# Mutating a nanobody against an FHA domain-containing protein

The target is an FHA domain-containing protein from Microbacteriaceae, and the sequence used may be just one of its domains. The site is a patch of strands and loops, with exposed hydrophobic side chains bordered by charged ones.

Target: MDANERFLLQFSTGDSYAVRGGGLLGRHPAADPGTTATHLIRVPDAGRSVSKTHLQFGIDDGEFWILDRHSGNGTVLWAPGESPVRCEPGRRYRAPRGSRVEVGEQFFLLD

Starting nanobody: QVQLQESGGGLVQAGGSLRLSCAASGNTSSINIDGWYRQAPGKEREFVAAIDKFGFTNYADSVKGRFTISRDNAKNTVYLQMNSLKPEDTAVYYCASINYKYWGQGTQVTVSS

Co-folded model of the target and the binder:
Amino acid sequence: MDANERFLLQFSTGDSYAVRGGGLLGRHPAADPGTTATHLIRVPDAGRSVSKTHLQFGIDDGEFWILDRHSGNGTVLWAPGESPVRCEPGRRYRAPRGSRVEVGEQFFLLD
Amino acid sequence: QVQLQESGGGLVQAGGSLRLSCAASGNTSSINIDGWYRQAPGKEREFVAAIDKFGFTNYADSVKGRFTISRDNAKNTVYLQMNSLKPEDTAVYYCASINYKYWGQGTQVTVSS
């Protein structure tokens, strides 16, 4: 596995984050106790449509995946050329580059 | 609850155009995603196009460049403009609200060679 594989998350807020491994995103994400360092991405959200810990993500064998952490408003995955999918909480979904991921009233583009 | 009704289907020659409409009624204040799907006889229902509340669109590769989805939020209506139609586009077309799992009754599109 290429541990240096990198993805860019370009948020509707105007912020961008490069990630090389797993992480969490939300309004106030917090890592689980005792885990190794992870990316923690704070999504500004005055309308409170984004849960505190909304989405978990990771990179397996060079492929980005997402997992909804039982968010209040849900997560929608828009993979290129495919039907959008409302993510089942707790289930991993592969997200190819070019995907758009909606988290409440915010979204990010995956590059 | 949301109710969806398709219109605009019919018979058209290859190379022609049709415009489908999907009117949504009921509690539409939280509708985020509307999409078009189609099903030919003996085949699985397949994705055609979708549009979200932000105006972003997604298309199946088989229709990209020929079909255009659009939305009139004031009328809660979604349109599918179908150009350069091919016999392979023959199917029953359904509109759907993916987040609510609502489906219309379908409208037949038949493209003759």

Residues are numbered sequentially along each chain, not by an antibody scheme. All structures and effects here are computed, and none is measured by experiment.

At the start, the nanobody's CDR2 covers target W78 and reaches toward R100, E102 and E105. CDR1 and CDR3 touch target P84, and framework residues Y37 and F47 lie against target S83. Each mutant is made from, and compared with, the current lead, which is initially the starting nanobody. Mutations are always in the nanobody.

1. The first mutant combines D52→Y, T57→S and Y59→F in CDR2. D52 packs against target W78 and forms a salt bridge with R100, but sits near the like charge of E102. T57 and Y59 only graze target W78 and G81, respectively. Predicted affinity falls sharply, and no reliable binding mode emerges. Tyrosine may be too bulky at 52, though three simultaneous changes obscure the cause.

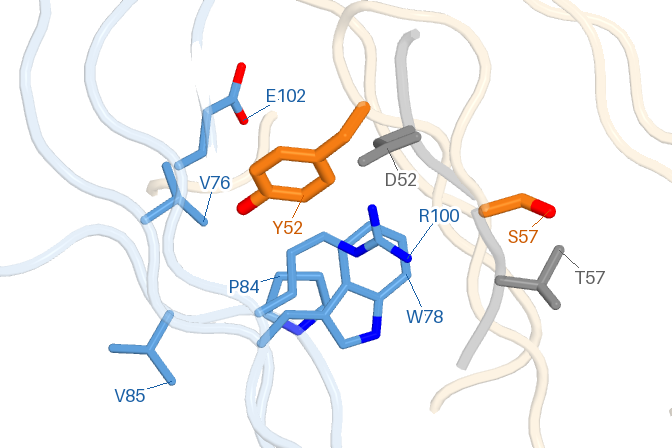
D52→Y and T57→S near target W78, R100 and E102, with old side chains in gray, new ones in orange and target residues in blue. Dashes in these pictures mark polar contacts in a single prediction; a bond that most other predictions lack is treated as absent in the text.

2. D52→I alone replaces that same aspartate between target W78, R100 and E102. It is expected to hurt badly. The model cannot place the nanobody with confidence, perhaps because a branched hydrocarbon offers no hydrogen bonds to its charged neighbors.

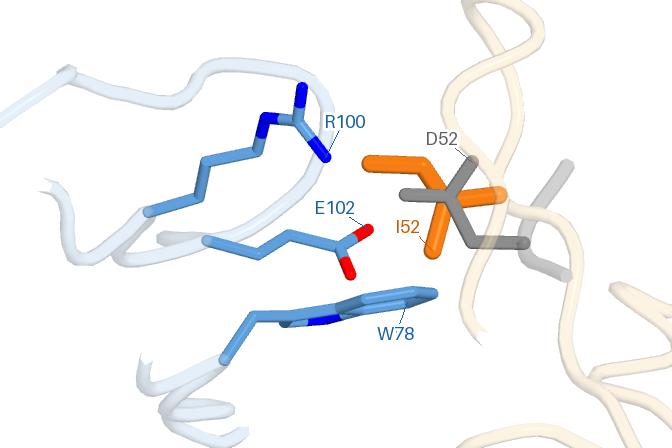
D52→I beside target W78, R100 and E102.

3. K53→Y, F54→P and Y59→W come together. K53 pairs with target E105, F54 rests on E102, E105 and F107, and Y59 skims G81. Predicted affinity falls, and the pose is uncertain. Losing the charge pair or constraining the loop with proline could each contribute.

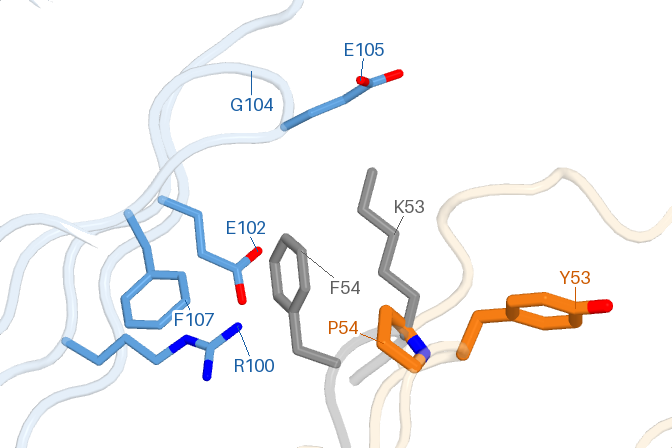
K53→Y and F54→P near target E102, E105 and F107.

4. A50→D alters a small CDR2 residue tucked against target W78 and P84. The predicted loss of affinity is large, with no dependable pose. Burying a carboxylate against two nonpolar rings is probably costly.

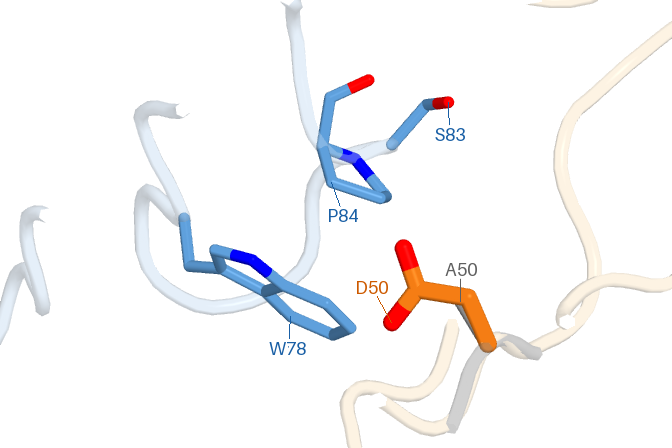
A50→D near target W78 and P84, overlaid on the lead's pose.

5. Next are I51→P, F54→K and N58→L. I51 brushes target W78, and F54 lies on E102, E105 and F107. N58 packs against W78 and hydrogen bonds to the target backbone at A79 and E82. Together they are expected to hurt greatly, and the placement is unresolved. Leucine cannot make those bonds and proline may distort the strand, so this says little about lysine at 54.

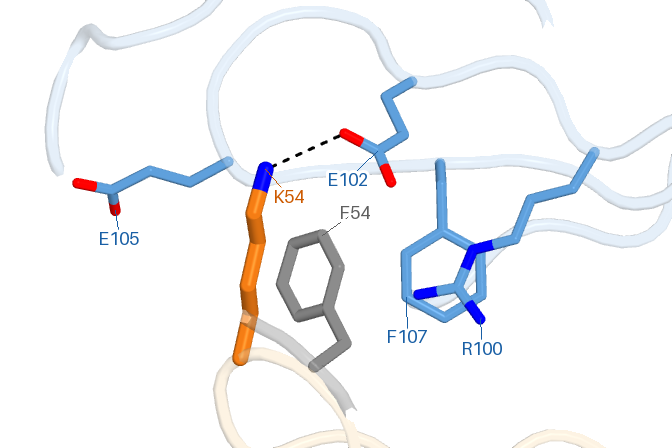
F54→K near target E102, E105 and F107.

6. F56→Q replaces a CDR2 ring lying on target R100 and F107. Predicted affinity drops steeply, leaving no trustworthy pose. An aromatic face can stack on arginine, and flexible glutamine is likely a poor substitute.

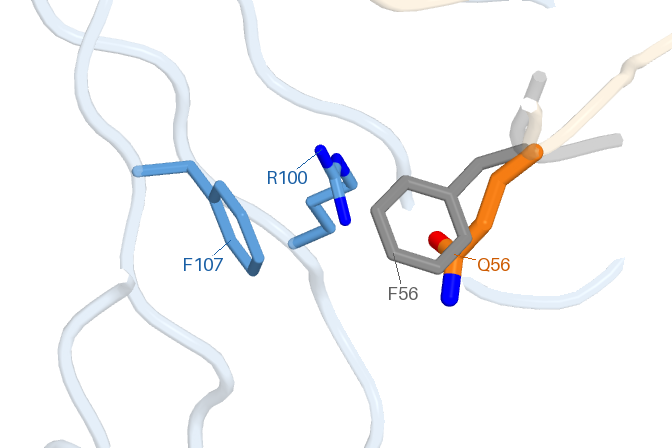
F56→Q beside target R100 and F107.

7. This mutant carries S30→G, D52→M and I98→V. S30 in CDR1 has no consistent target contact, D52 meets target W78 and R100, and I98 in CDR3 touches P84. The set is expected to hurt severely and yields no clear binding mode. Another nonpolar residue at 52 is a plausible cause, but it is not isolated here.

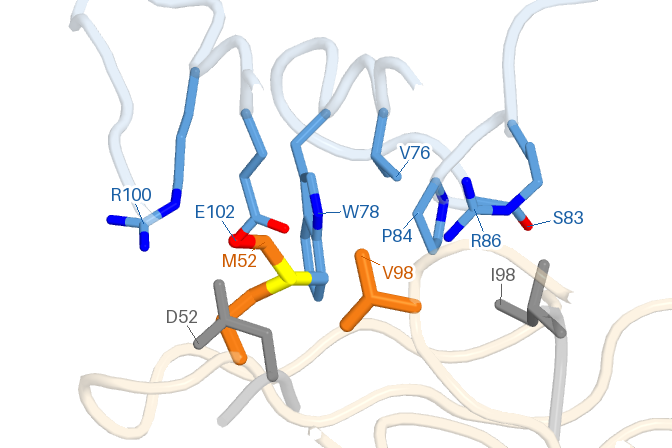
D52→M and I98→V near target W78, P84, R100 and E102.

8. F54→R changes the ring resting on target E102, E105 and F107. Predicted affinity rises, and this mutant becomes the current lead. R54 forms a salt bridge with E102 and a hydrogen bond to the E105 backbone, while nanobody K53 loses its bridge to E105. A positive charge plausibly suits this acidic edge, especially with nanobody D52 nearby.

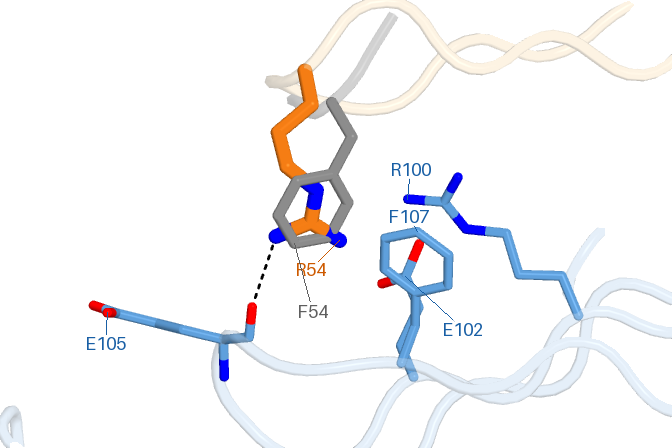
F54→R near target E102, E105 and F107.

9. F56→I, N58→F and N99→Y are tried together. In the current lead, F56 lies on target W78 and R100, N58 bonds to the backbone of A79 and E82, and N99 in CDR3 grazes R86. Predicted affinity falls a long way, with no convincing pose. Losing the ring at 56, the amide at 58, or both could explain it.

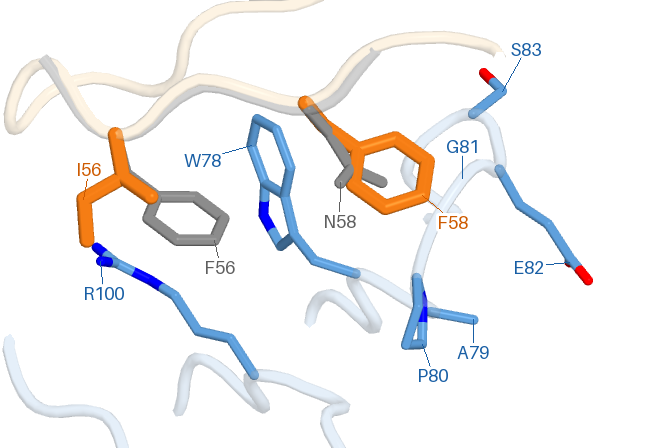
F56→I and N58→F near target W78, A79, E82 and R100, overlaid on the lead's pose.

10. F56→Q returns, now alongside R54, replacing the ring on target W78 and R100. It is expected to hurt. Glutamine still touches both residues and adds a hydrogen bond to R100, but that bond apparently does not repay the loss of a broad aromatic surface.

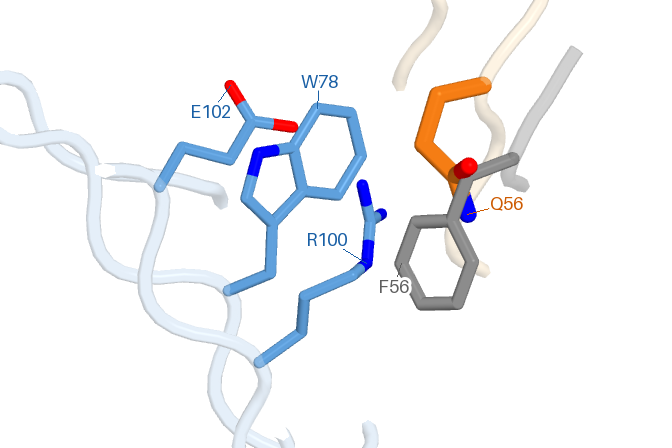
F56→Q near target W78, R100 and E102.

11. A50→S adds a hydroxyl to the methyl group facing target W78 and P84. Predicted affinity plunges, and the model settles on no firm pose. Given the aspartate result as well, this spot seems intolerant of polarity, extra size, or both.

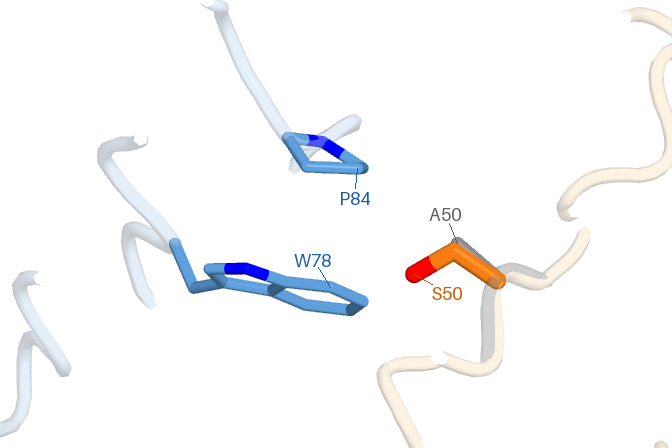
A50→S near target W78 and P84, overlaid on the lead's pose.

12. F56→Y adds a hydroxyl to the ring contacting target W78 and R100. Predicted affinity is essentially unchanged, so the lead keeps phenylalanine. Tyrosine stays on R100 but no longer packs against W78, which suggests that a ring over the arginine is the important feature.

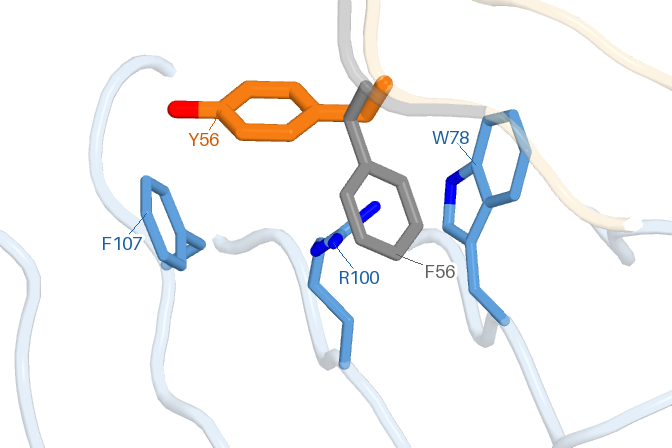
F56→Y near target W78, R100 and F107.

13. D52→N swaps acid for amide. In the current lead, D52 touches target W78 and lies close to E102, without its original bridge to R100. The swap is expected to help and is carried forward. N52 keeps the W78 contact and hydrogen bonds to E102, while nanobody R54 loses its bridge to that glutamate. The likely benefit is that repulsion becomes a hydrogen bond with little change in shape.

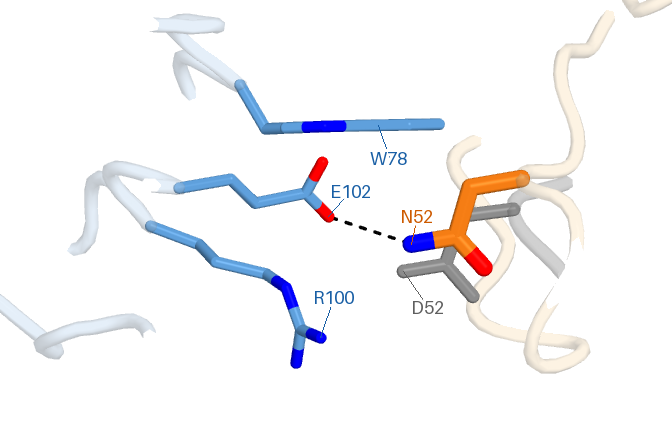
D52→N beside target W78, R100 and E102.

14. N52→M replaces the asparagine that now touches target W78 and bonds to E102. A steep fall in predicted affinity follows, with no secure pose. Methionine is longer and cannot make that bond. As with isoleucine, hydrophobicity seems a poor match here despite the neighboring tryptophan.

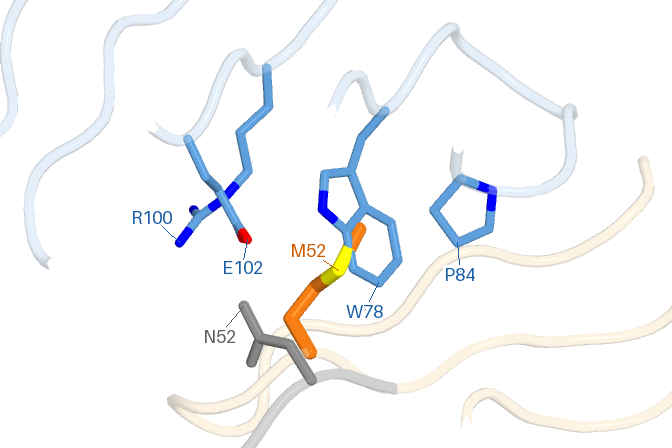
N52→M near target W78, R100 and E102, overlaid on the lead's pose.

15. R54→F, I98→V and Y100→T are combined. R54 now pairs with target E105, I98 touches V76 and P84, and Y100 in CDR3 hydrogen bonds to S83. Predicted affinity holds about level, and the lead stands. F54 rests on E102, E105 and F107 again, V98 reaches only P84, and T100 makes no lasting contact. Nanobody I33 gains contact with target V76 and W78, and F56 with F107, so added packing may offset the lost polar bonds.

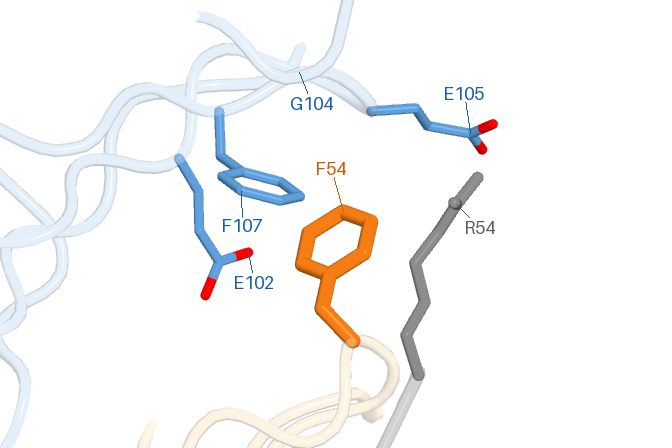
R54→F near target E102, E105 and F107.

16. This mutant has I33→F, R54→K and I98→E. In the current lead, I33 in CDR1 has no stable contact, R54 pairs with target E105, and I98 lies on V76 and P84. Predicted affinity rises, and all three mutations enter the lead. F33 spreads over target V76, W78, P84 and V85, E98 forms a salt bridge with R86, and K54 only brushes E105. Filling the hydrophobic patch and adding a charge pair are both plausible gains, but their shares cannot be separated.

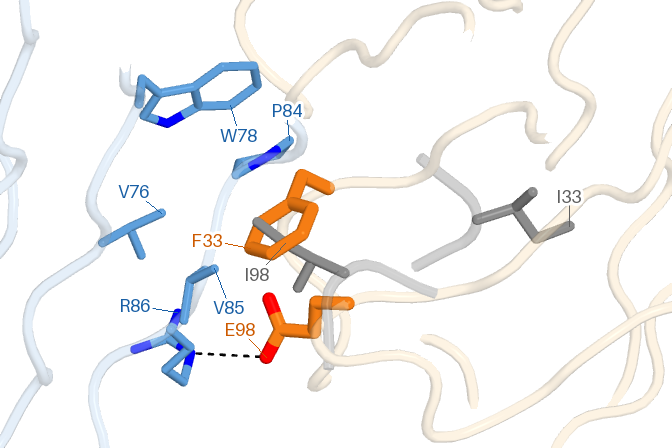
I33→F and I98→E near target V76, W78, P84, V85 and R86, with the earlier nanobody overlaid on the mutant's pose.

17. F33→L, F56→V and N58→V change the ring on target V76, W78, P84 and V85, the ring on W78 and R100, and the amide bonded to A79 and E82. They are expected to hurt heavily, and no credible pose is found. Reduced packing and lost backbone bonds may all play a part.

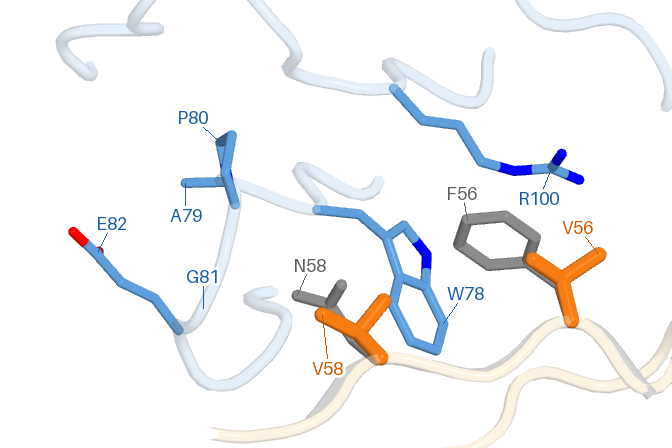
F56→V and N58→V near target W78, A79, E82 and R100, overlaid on the lead's pose.

18. N99→L replaces a residue that now lies against target R86 and hydrogen bonds to its backbone. Predicted affinity falls. Leucine touches target P84, V85 and R86, but the hydrogen bond is gone and nanobody F33 loses contact with V85. The added nonpolar contact apparently does not cover those losses.

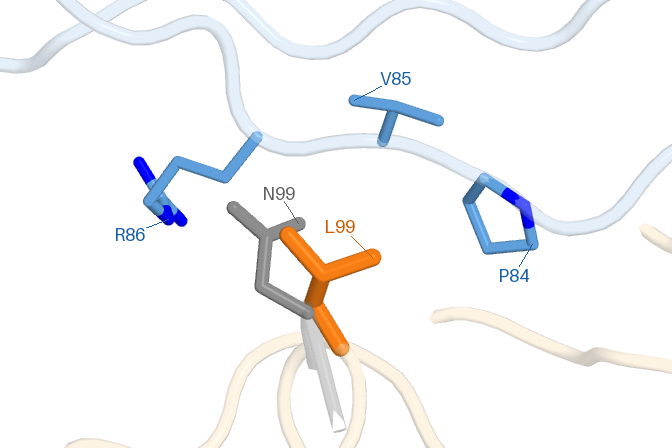
N99→L near target P84, V85 and R86.

The best design overall is mutant 16, which differs from the start by I33→F, D52→N, F54→K and I98→E. Its predicted affinity is far higher, and its interface is modelled with confidence.

Final nanobody: QVQLQESGGGLVQAGGSLRLSCAASGNTSSINFDGWYRQAPGKEREFVAAINKKGFTNYADSVKGRFTISRDNAKNTVYLQMNSLKPEDTAVYYCASENYKYWGQGTQVTVSS

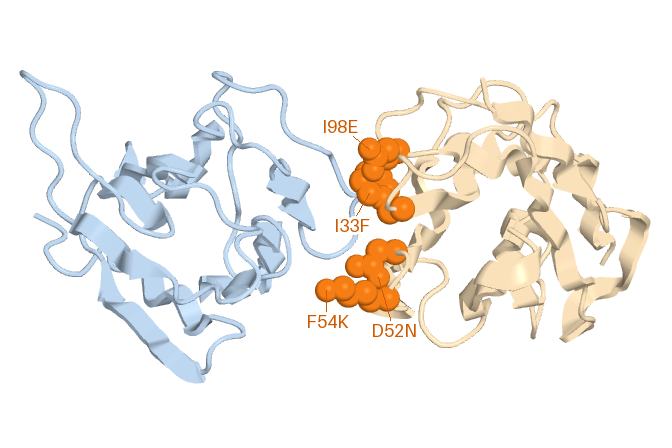
The final complex, with the target in pale blue, the nanobody in pale orange and side chains that differ from the start as orange spheres.

For this target, the predictions favor nonpolar cover of W78 and P84, surrounded by well-placed polar groups. On the nanobody, that means a small alanine at 50, phenylalanine or tyrosine at 56 against target R100, and probably a large ring at 33. Framework Y37 and F47 support the target loop around S83, though neither was varied.

Around this core, the predictions favor asparagine at 52 for target E102 and at 99 for the R86 backbone. Asparagine at 58, bonded to the target backbone at A79 and E82, and glutamate at 98, paired with R86, also look useful, although neither position was changed alone. Position 54 is more permissive: arginine helps in one setting, but phenylalanine and lysine also appear in well-performing designs. The predictions argue against polar residues at 50, hydrophobic ones at 52, removing the ring at 56, and trading backbone hydrogen bonds for nonpolar contact.